# Side-chain preferences of a nanobody against a Polyangium transcription elongation factor

A helical lysine stands beside a patch of nonpolar side chains on the target, a transcription elongation factor from Polyangium, offering a binder both a positive charge and a long hydrocarbon stem. All structures and binding effects described here are computed rather than measured, and may be mistaken.

Target sequence: MPEKKTIERARQDQREGKAPSTQAGEFVREEIEHVKEGKHGVKNPKQAIAIALSKARRAGVSVPPPAPGKAKERTRRQAKRDLEKGKKEGPLRKKAA

Starting nanobody: EVQLVESGGGLVQPGGSLTLSCAASGFTFTDYLMAWYRQAPGKKRELVAGIVFGDVTFYADSVKGRFTISRDNAKNSVYLQMNSLRAEDTAVYYCAAQGFPGYPGGDEDYWGQGTLVTVSS

Numbering is sequential along each chain, without an antibody scheme. The lysine is target K46, which forms a salt bridge with D109 in the binder's CDR3. The binder's CDR2 covers target helical residues between S21 and I32, and its CDR1 meets target P45 and I49.

## Trial 1: F29I+F100P

Binder F29 in CDR1 has no stable target contact, while F100 in CDR3 rests against target K46 and I49. When F29I+F100P is introduced into the starting nanobody, predicted binding improves, and this becomes the working design.

P100 keeps the same partners, and I29 remains outside the interface. Binder D107 gains a backbone hydrogen bond to target K70, while G99 loses its bond to target K46. Proline may stiffen CDR3 in a useful shape, although the mutations' effects cannot be separated.

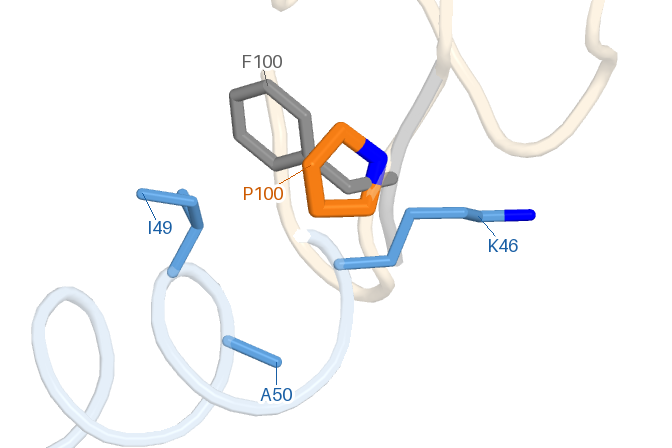
F100P is shown with the old side chain gray, the new one orange, and target K46, I49 and A50 blue. These views use one predicted model apiece and draw its polar contacts as dashes; the description keeps to bonds found in a majority of the models.

## Trial 2: F58L+D107Y

Binder F58 in CDR2 covers target I32, V42 and P45. D107 in CDR3 touches target A71 and hydrogen-bonds to the backbone of K70 and K72. Against the working design, the F58L+D107Y variant loses on predicted affinity.

L58 reaches only target I32, and Y107 leans on target K70 without the hydrogen bonds. Reduced nonpolar coverage, a looser hold on the target loop, or both could be responsible.

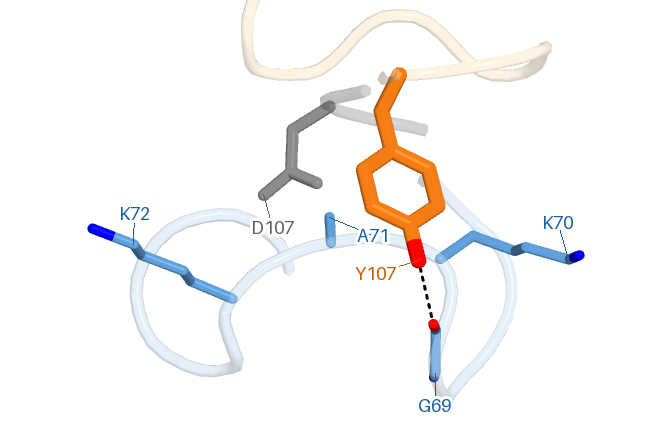
D107Y is shown beside target G69, K70, A71 and K72.

## Trial 3: V56Q+P100E

Binder V56 in CDR2 sits against target G25, V28 and R29, and P100 against target K46 and I49. In silico, V56Q+P100E should lower affinity sharply.

The variant cannot be placed reliably on the target, so its contacts are unknown. Both mutations put polar groups against largely nonpolar surface, where shedding water would probably be costly.

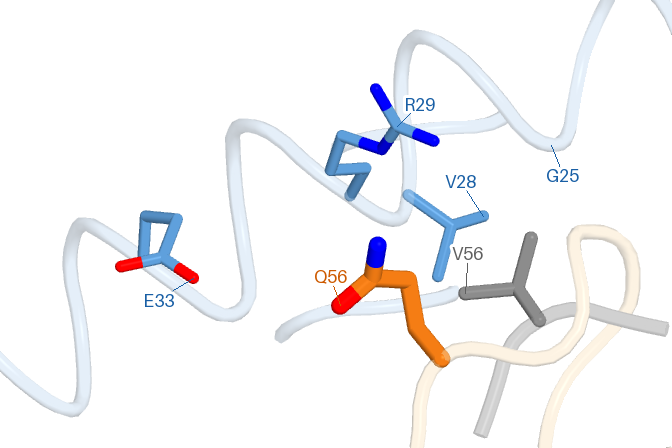
V56Q is shown with target G25, V28, R29 and E33.

## Trial 4: V56L+G99Q

Leucine replaces binder V56 over target G25, V28 and R29, and glutamine replaces G99, a CDR3 residue that only grazes target K46. The predicted consequence of V56L+G99Q is weakened binding.

Both new residues keep the old contacts, but binder V52 leaves target V28, and D107 loses target A71 and the K72 hydrogen bond. Added bulk may displace neighbours without supplying useful contact of its own.

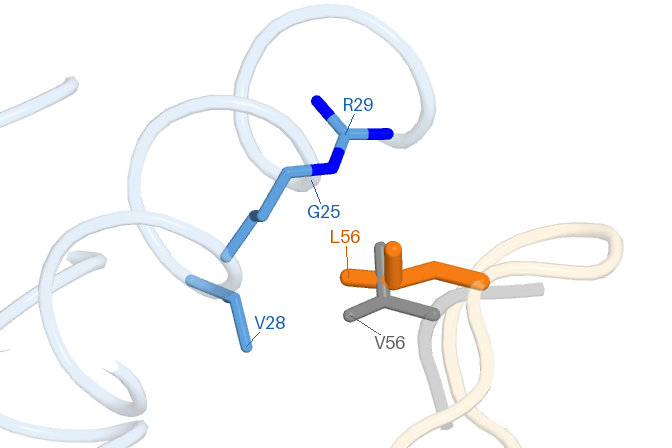
V56L is shown against target G25, V28 and R29.

## Trial 5: Q98D

Binder Q98 in CDR3 lies along target K46. With Q98D, the binder is predicted to underperform the working design.

D98 still touches the lysine but forms no salt bridge, and binder D107 loses its hydrogen bond to target K72. Aspartate may be too short to place its charge usefully.

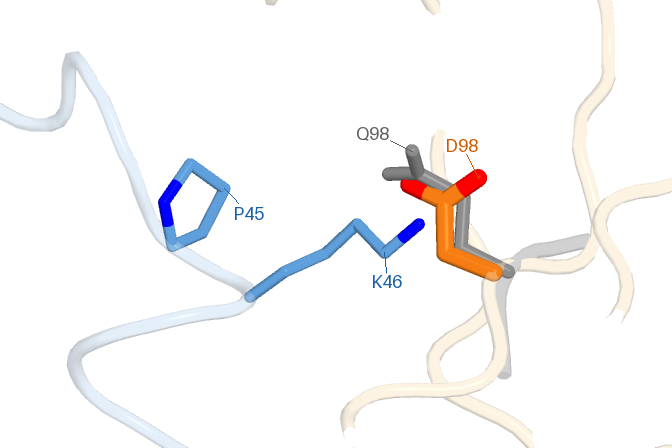
Q98D is shown near target P45 and K46.

## Trial 6: G99A+D109R

Binder G99 has only marginal contact with target K46, whereas D109 lies against that lysine and pairs with its charge. Against the target, G99A+D109R makes for a far worse binder in the predictions.

Neither new residue holds a stable contact, and binder P100 and Y103 lose target K46 and I49, respectively. Replacing a salt bridge with a repelling charge is the likeliest cause, though the alanine may contribute.

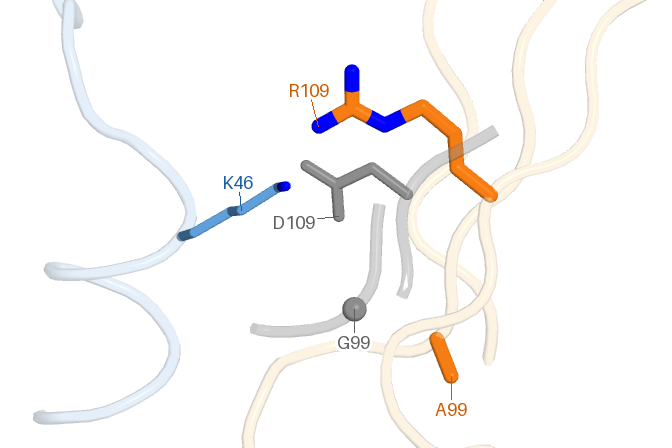
G99A+D109R is shown with target K46.

## Trial 7: D107L

Leucine replaces binder D107, which engages the target loop from K70 to K72. When D107L is introduced into the working design, modelled binding weakens.

L107 retains the backbone bond to target K70 and the contact with A71, but the hydrogen bond to K72 disappears. This suggests that the carboxylate matters as an acceptor, a role leucine's side chain cannot fill.

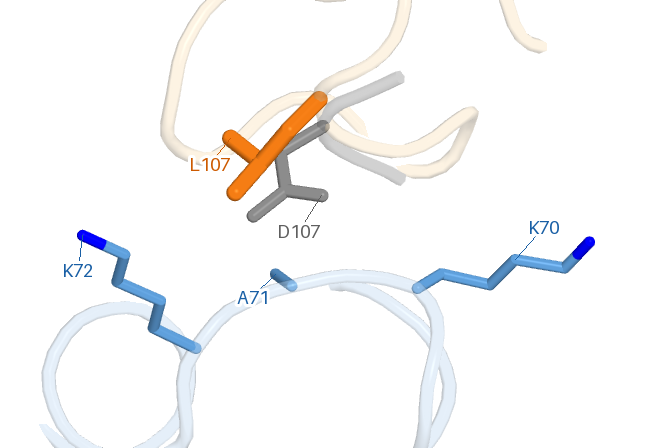
D107L is shown beside target K70, A71 and K72.

## Trial 8: I29V

Binder I29 in CDR1 makes no lasting contact with the target. Against the working design, the I29V variant roughly ties on predicted affinity, and I29 stays.

V29 is likewise outside the interface, which probably explains why trimming a carbon matters little.

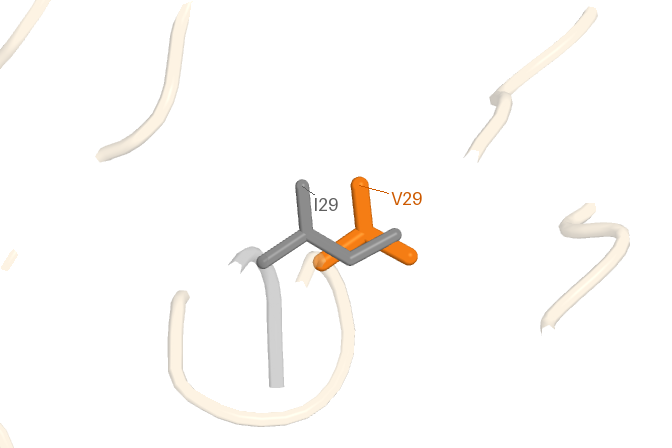
I29V is shown with no target residue close enough to draw.

## Trial 9: G99D+G106W

The binder's CDR3 glycines G99 and G106 lightly brush target K46 and K70, respectively. In silico, G99D+G106W should lower affinity for the target.

D99 forms a salt bridge with target K70, and W106 adds contact and a backbone hydrogen bond to the same lysine. However, binder D107 loses its hydrogen bonds to target K70 and K72. The new interactions appear not to repay that loss, and the loop may also depend on glycine's flexibility.

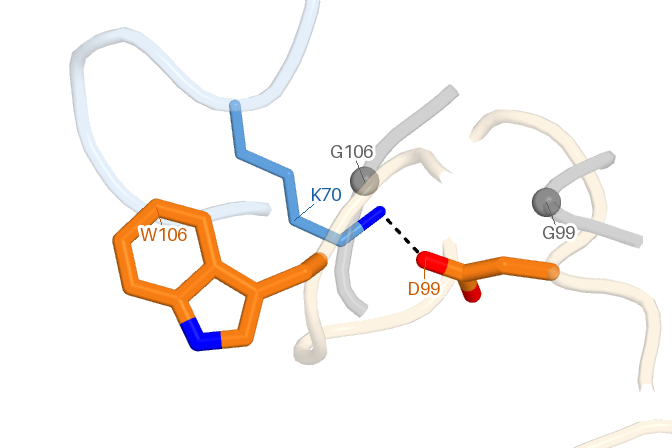
G99D+G106W is shown with target K70.

## Trial 10: V52I+F53W

In the binder's CDR2, V52 touches target V28 and I49, while F53 spans target S21, A24, G25, V28 and L53. The computed consequence of V52I+F53W is weakened binding.

I52 keeps only target I49. W53 reaches target V63 but gives up G25 and V28. The larger pair may fit less closely against the helix that carries those last two residues.

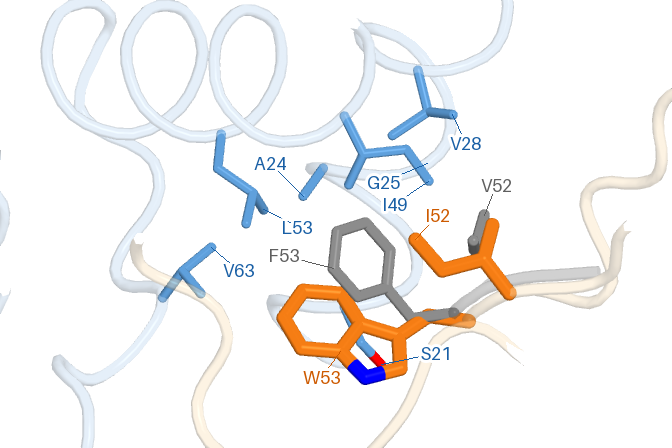
V52I+F53W is shown among target S21, A24, G25, V28, I49, L53 and V63.

## Trial 11: P100N+D107G

Binder P100 rests on target K46 and I49, and D107 holds the target's K70 to K72 segment. With P100N+D107G, the binder is expected to underperform the working design.

N100 merely skims target L53, and G107 scarcely meets target K70. Nonpolar contact and hydrogen bonding are lost together, and a more mobile CDR3 may add to the cost.

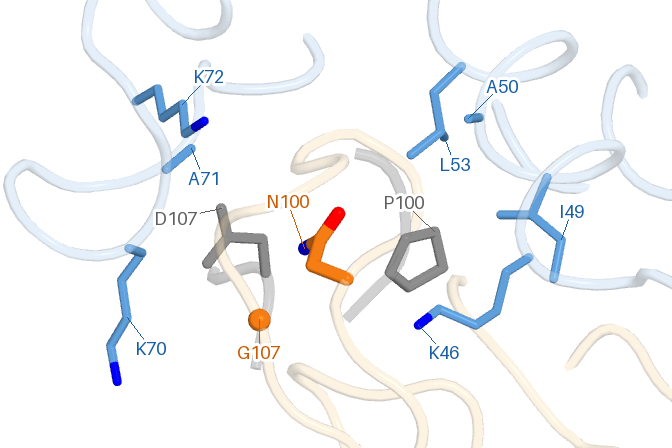
P100N+D107G is shown with target K46, I49, L53, K70, A71 and K72.

## Trial 12: V52F

Binder V52 lies against target V28 and I49. V52F makes for a worse predicted binder against this target.

F52 keeps both partners, but binder F53 loses target G25 and V28, and binder V56 also loses V28. The ring probably props its CDR2 neighbours away from the helix, outweighing new CDR3 contacts with target K46 and P64.

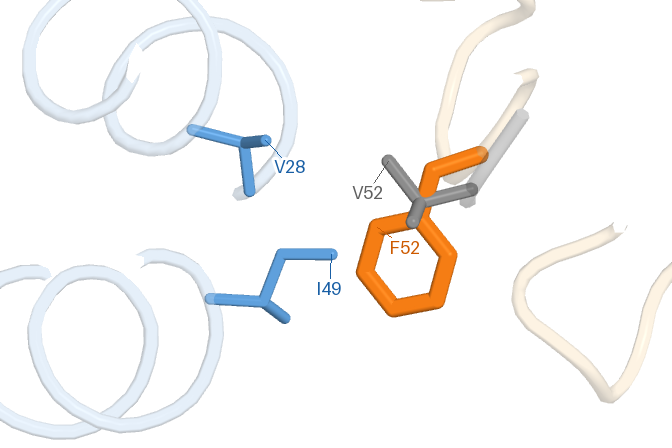
V52F is shown with target V28 and I49.

## Trial 13: F53L

Binder F53 spreads across target S21, A24, G25, V28 and L53. When F53L is introduced into the working design, predicted binding improves, and the mutation is carried forward.

The leucine keeps target S21, A24 and L53, and binder Y103 regains contact with target L53. Although it touches less of the target, the smaller side chain may let CDR2 and CDR3 settle together more comfortably.

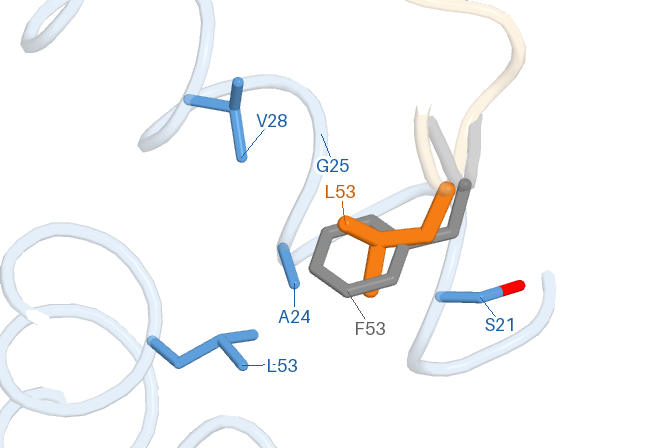
F53L is shown among target S21, A24, G25, V28 and L53.

## Trial 14: L33Y+F58D

Binder L33 in CDR1 meets target P45, and F58 covers target I32 and P45. Against the working design, the L33Y+F58D variant loses on computed affinity.

Y33 adds contact with target I49. D58 keeps target I32 and forms a salt bridge with K36, but leaves P45. The exposed charge pair may be worth less than the aromatic cover it replaces, although the tyrosine's effect is not isolated.

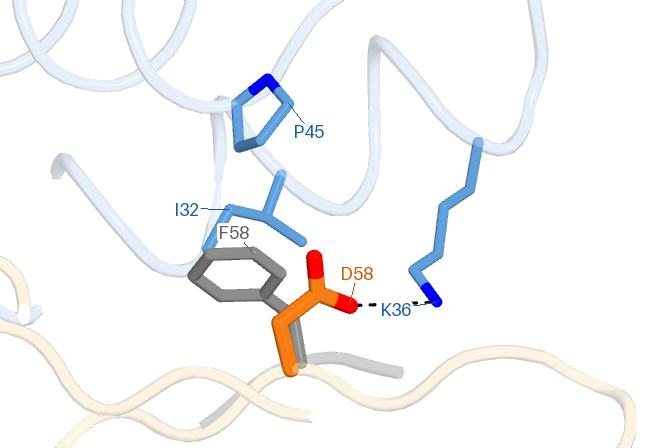
F58D is shown near target I32, K36 and P45.

## Trial 15: Y103E

Binder Y103 in CDR3 lies over target I49 and L53. In silico, Y103E should greatly lower affinity for the target.

The nanobody shifts, placing E103 by target P66 and A71. Binder V52, F58 and P101 lose target I49, P45 and A50, respectively, while backbone hydrogen bonds form to target K36 and K46. A carboxylate probably cannot replace the ring on this nonpolar patch, unsettling the wider interface.

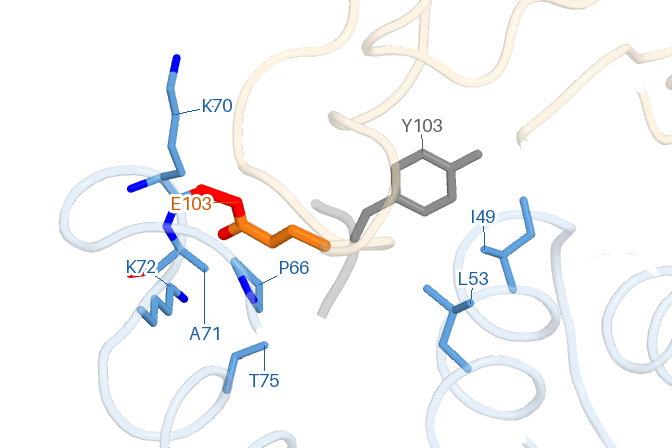
Y103E is shown with target I49, L53, P66 and A71.

## Trial 16: P104M

Binder P104 in CDR3 makes only glancing contact with target V63, P66 and A67. The predicted consequence of P104M is strengthened binding, and it joins the working design.

M104 settles against target V63. Binder L53 loses target L53, and D109 lies less closely along target K46 while keeping its salt bridge. Methionine's flexible chain probably reaches nonpolar surface that proline cannot.

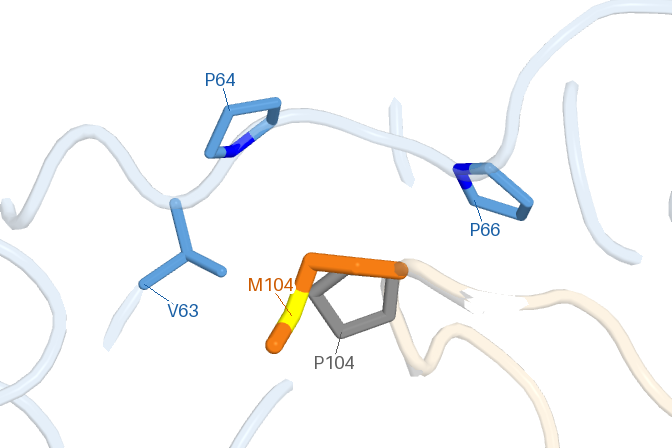
P104M is shown beside target V63, P64 and P66.

## Trial 17: Q98E

Glutamate replaces binder Q98 alongside target K46. With Q98E, the binder is predicted to perform much like the working design, so Q98 stays.

E98 keeps the lysine contact without a salt bridge, and binder L33 gains target I49. Set beside Q98D, this suggests that length matters more than charge here.

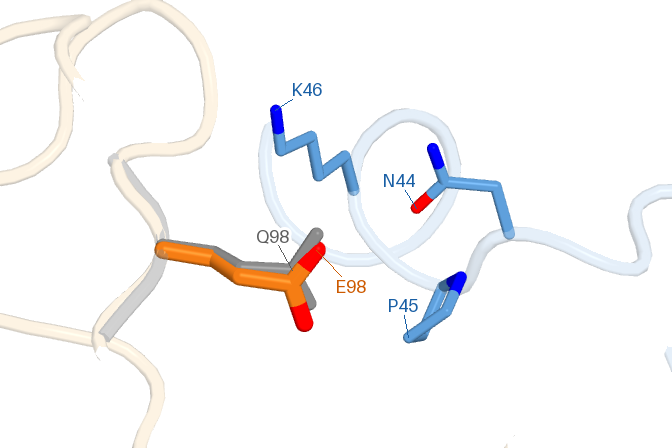
Q98E is shown near target N44, P45 and K46.

## Trial 18: M104Y

Binder M104 rests against target V63. In the model, M104Y makes for a worse binder.

Y104 loses that contact and only brushes target P64 and P66, while binder L53 leaves target A24. The rigid ring seems unable to follow the surface as methionine does.

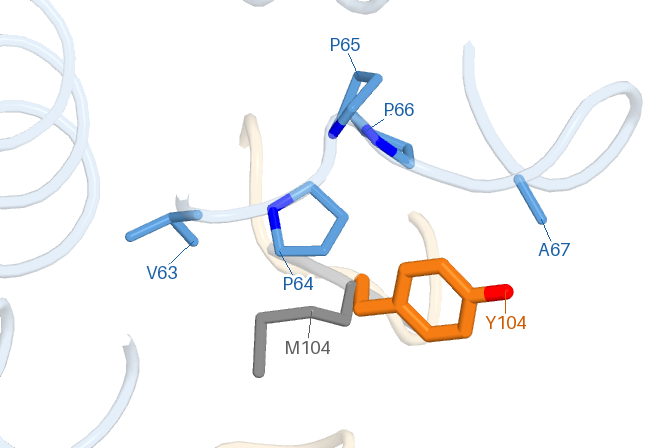
M104Y is shown beside target V63 through A67.

## The resulting design and what the predictions favor

The best design is F29I+F53L+F100P+P104M. Its predicted binding is far better than that of the starting nanobody, with moderate confidence in the modelled interface.

Final sequence: EVQLVESGGGLVQPGGSLTLSCAASGFTITDYLMAWYRQAPGKKRELVAGIVLGDVTFYADSVKGRFTISRDNAKNSVYLQMNSLRAEDTAVYYCAAQGPPGYMGGDEDYWGQGTLVTVSS

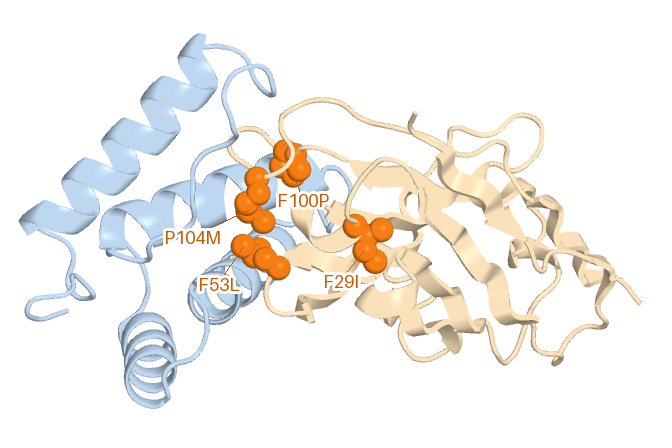
The final complex is shown with the target pale blue, the binder pale orange, and the side chains of F29I+F53L+F100P+P104M as orange spheres.

The predictions favor a closely fitted nonpolar surface over the target's helices. In the binder's CDR2, this means compact aliphatic residues at 52, 53 and 56, with phenylalanine at 58 over target I32 and P45. In CDR3, it means proline at 100 and an aromatic ring at 103, both meeting target I49, and a flexible nonpolar chain at 104 for target V63.

The favored polar contacts are binder D109 with target K46 and binder D107 with the target backbone at K70 and K72. Binder position 98 accepts glutamine or glutamate, and position 29 isoleucine or valine. Preferences at 56, 58, 100 and 109 rest on paired mutations and are less certain.

The predictions disfavor extra bulk in CDR2, charges on the nonpolar patch, a ring at 104 and a positive residue facing target K46. Variants replacing binder G99 or G106 also fare worse, though neither is changed alone. A new salt bridge is not expected to help when it comes at the expense of existing hydrogen bonds or nonpolar cover.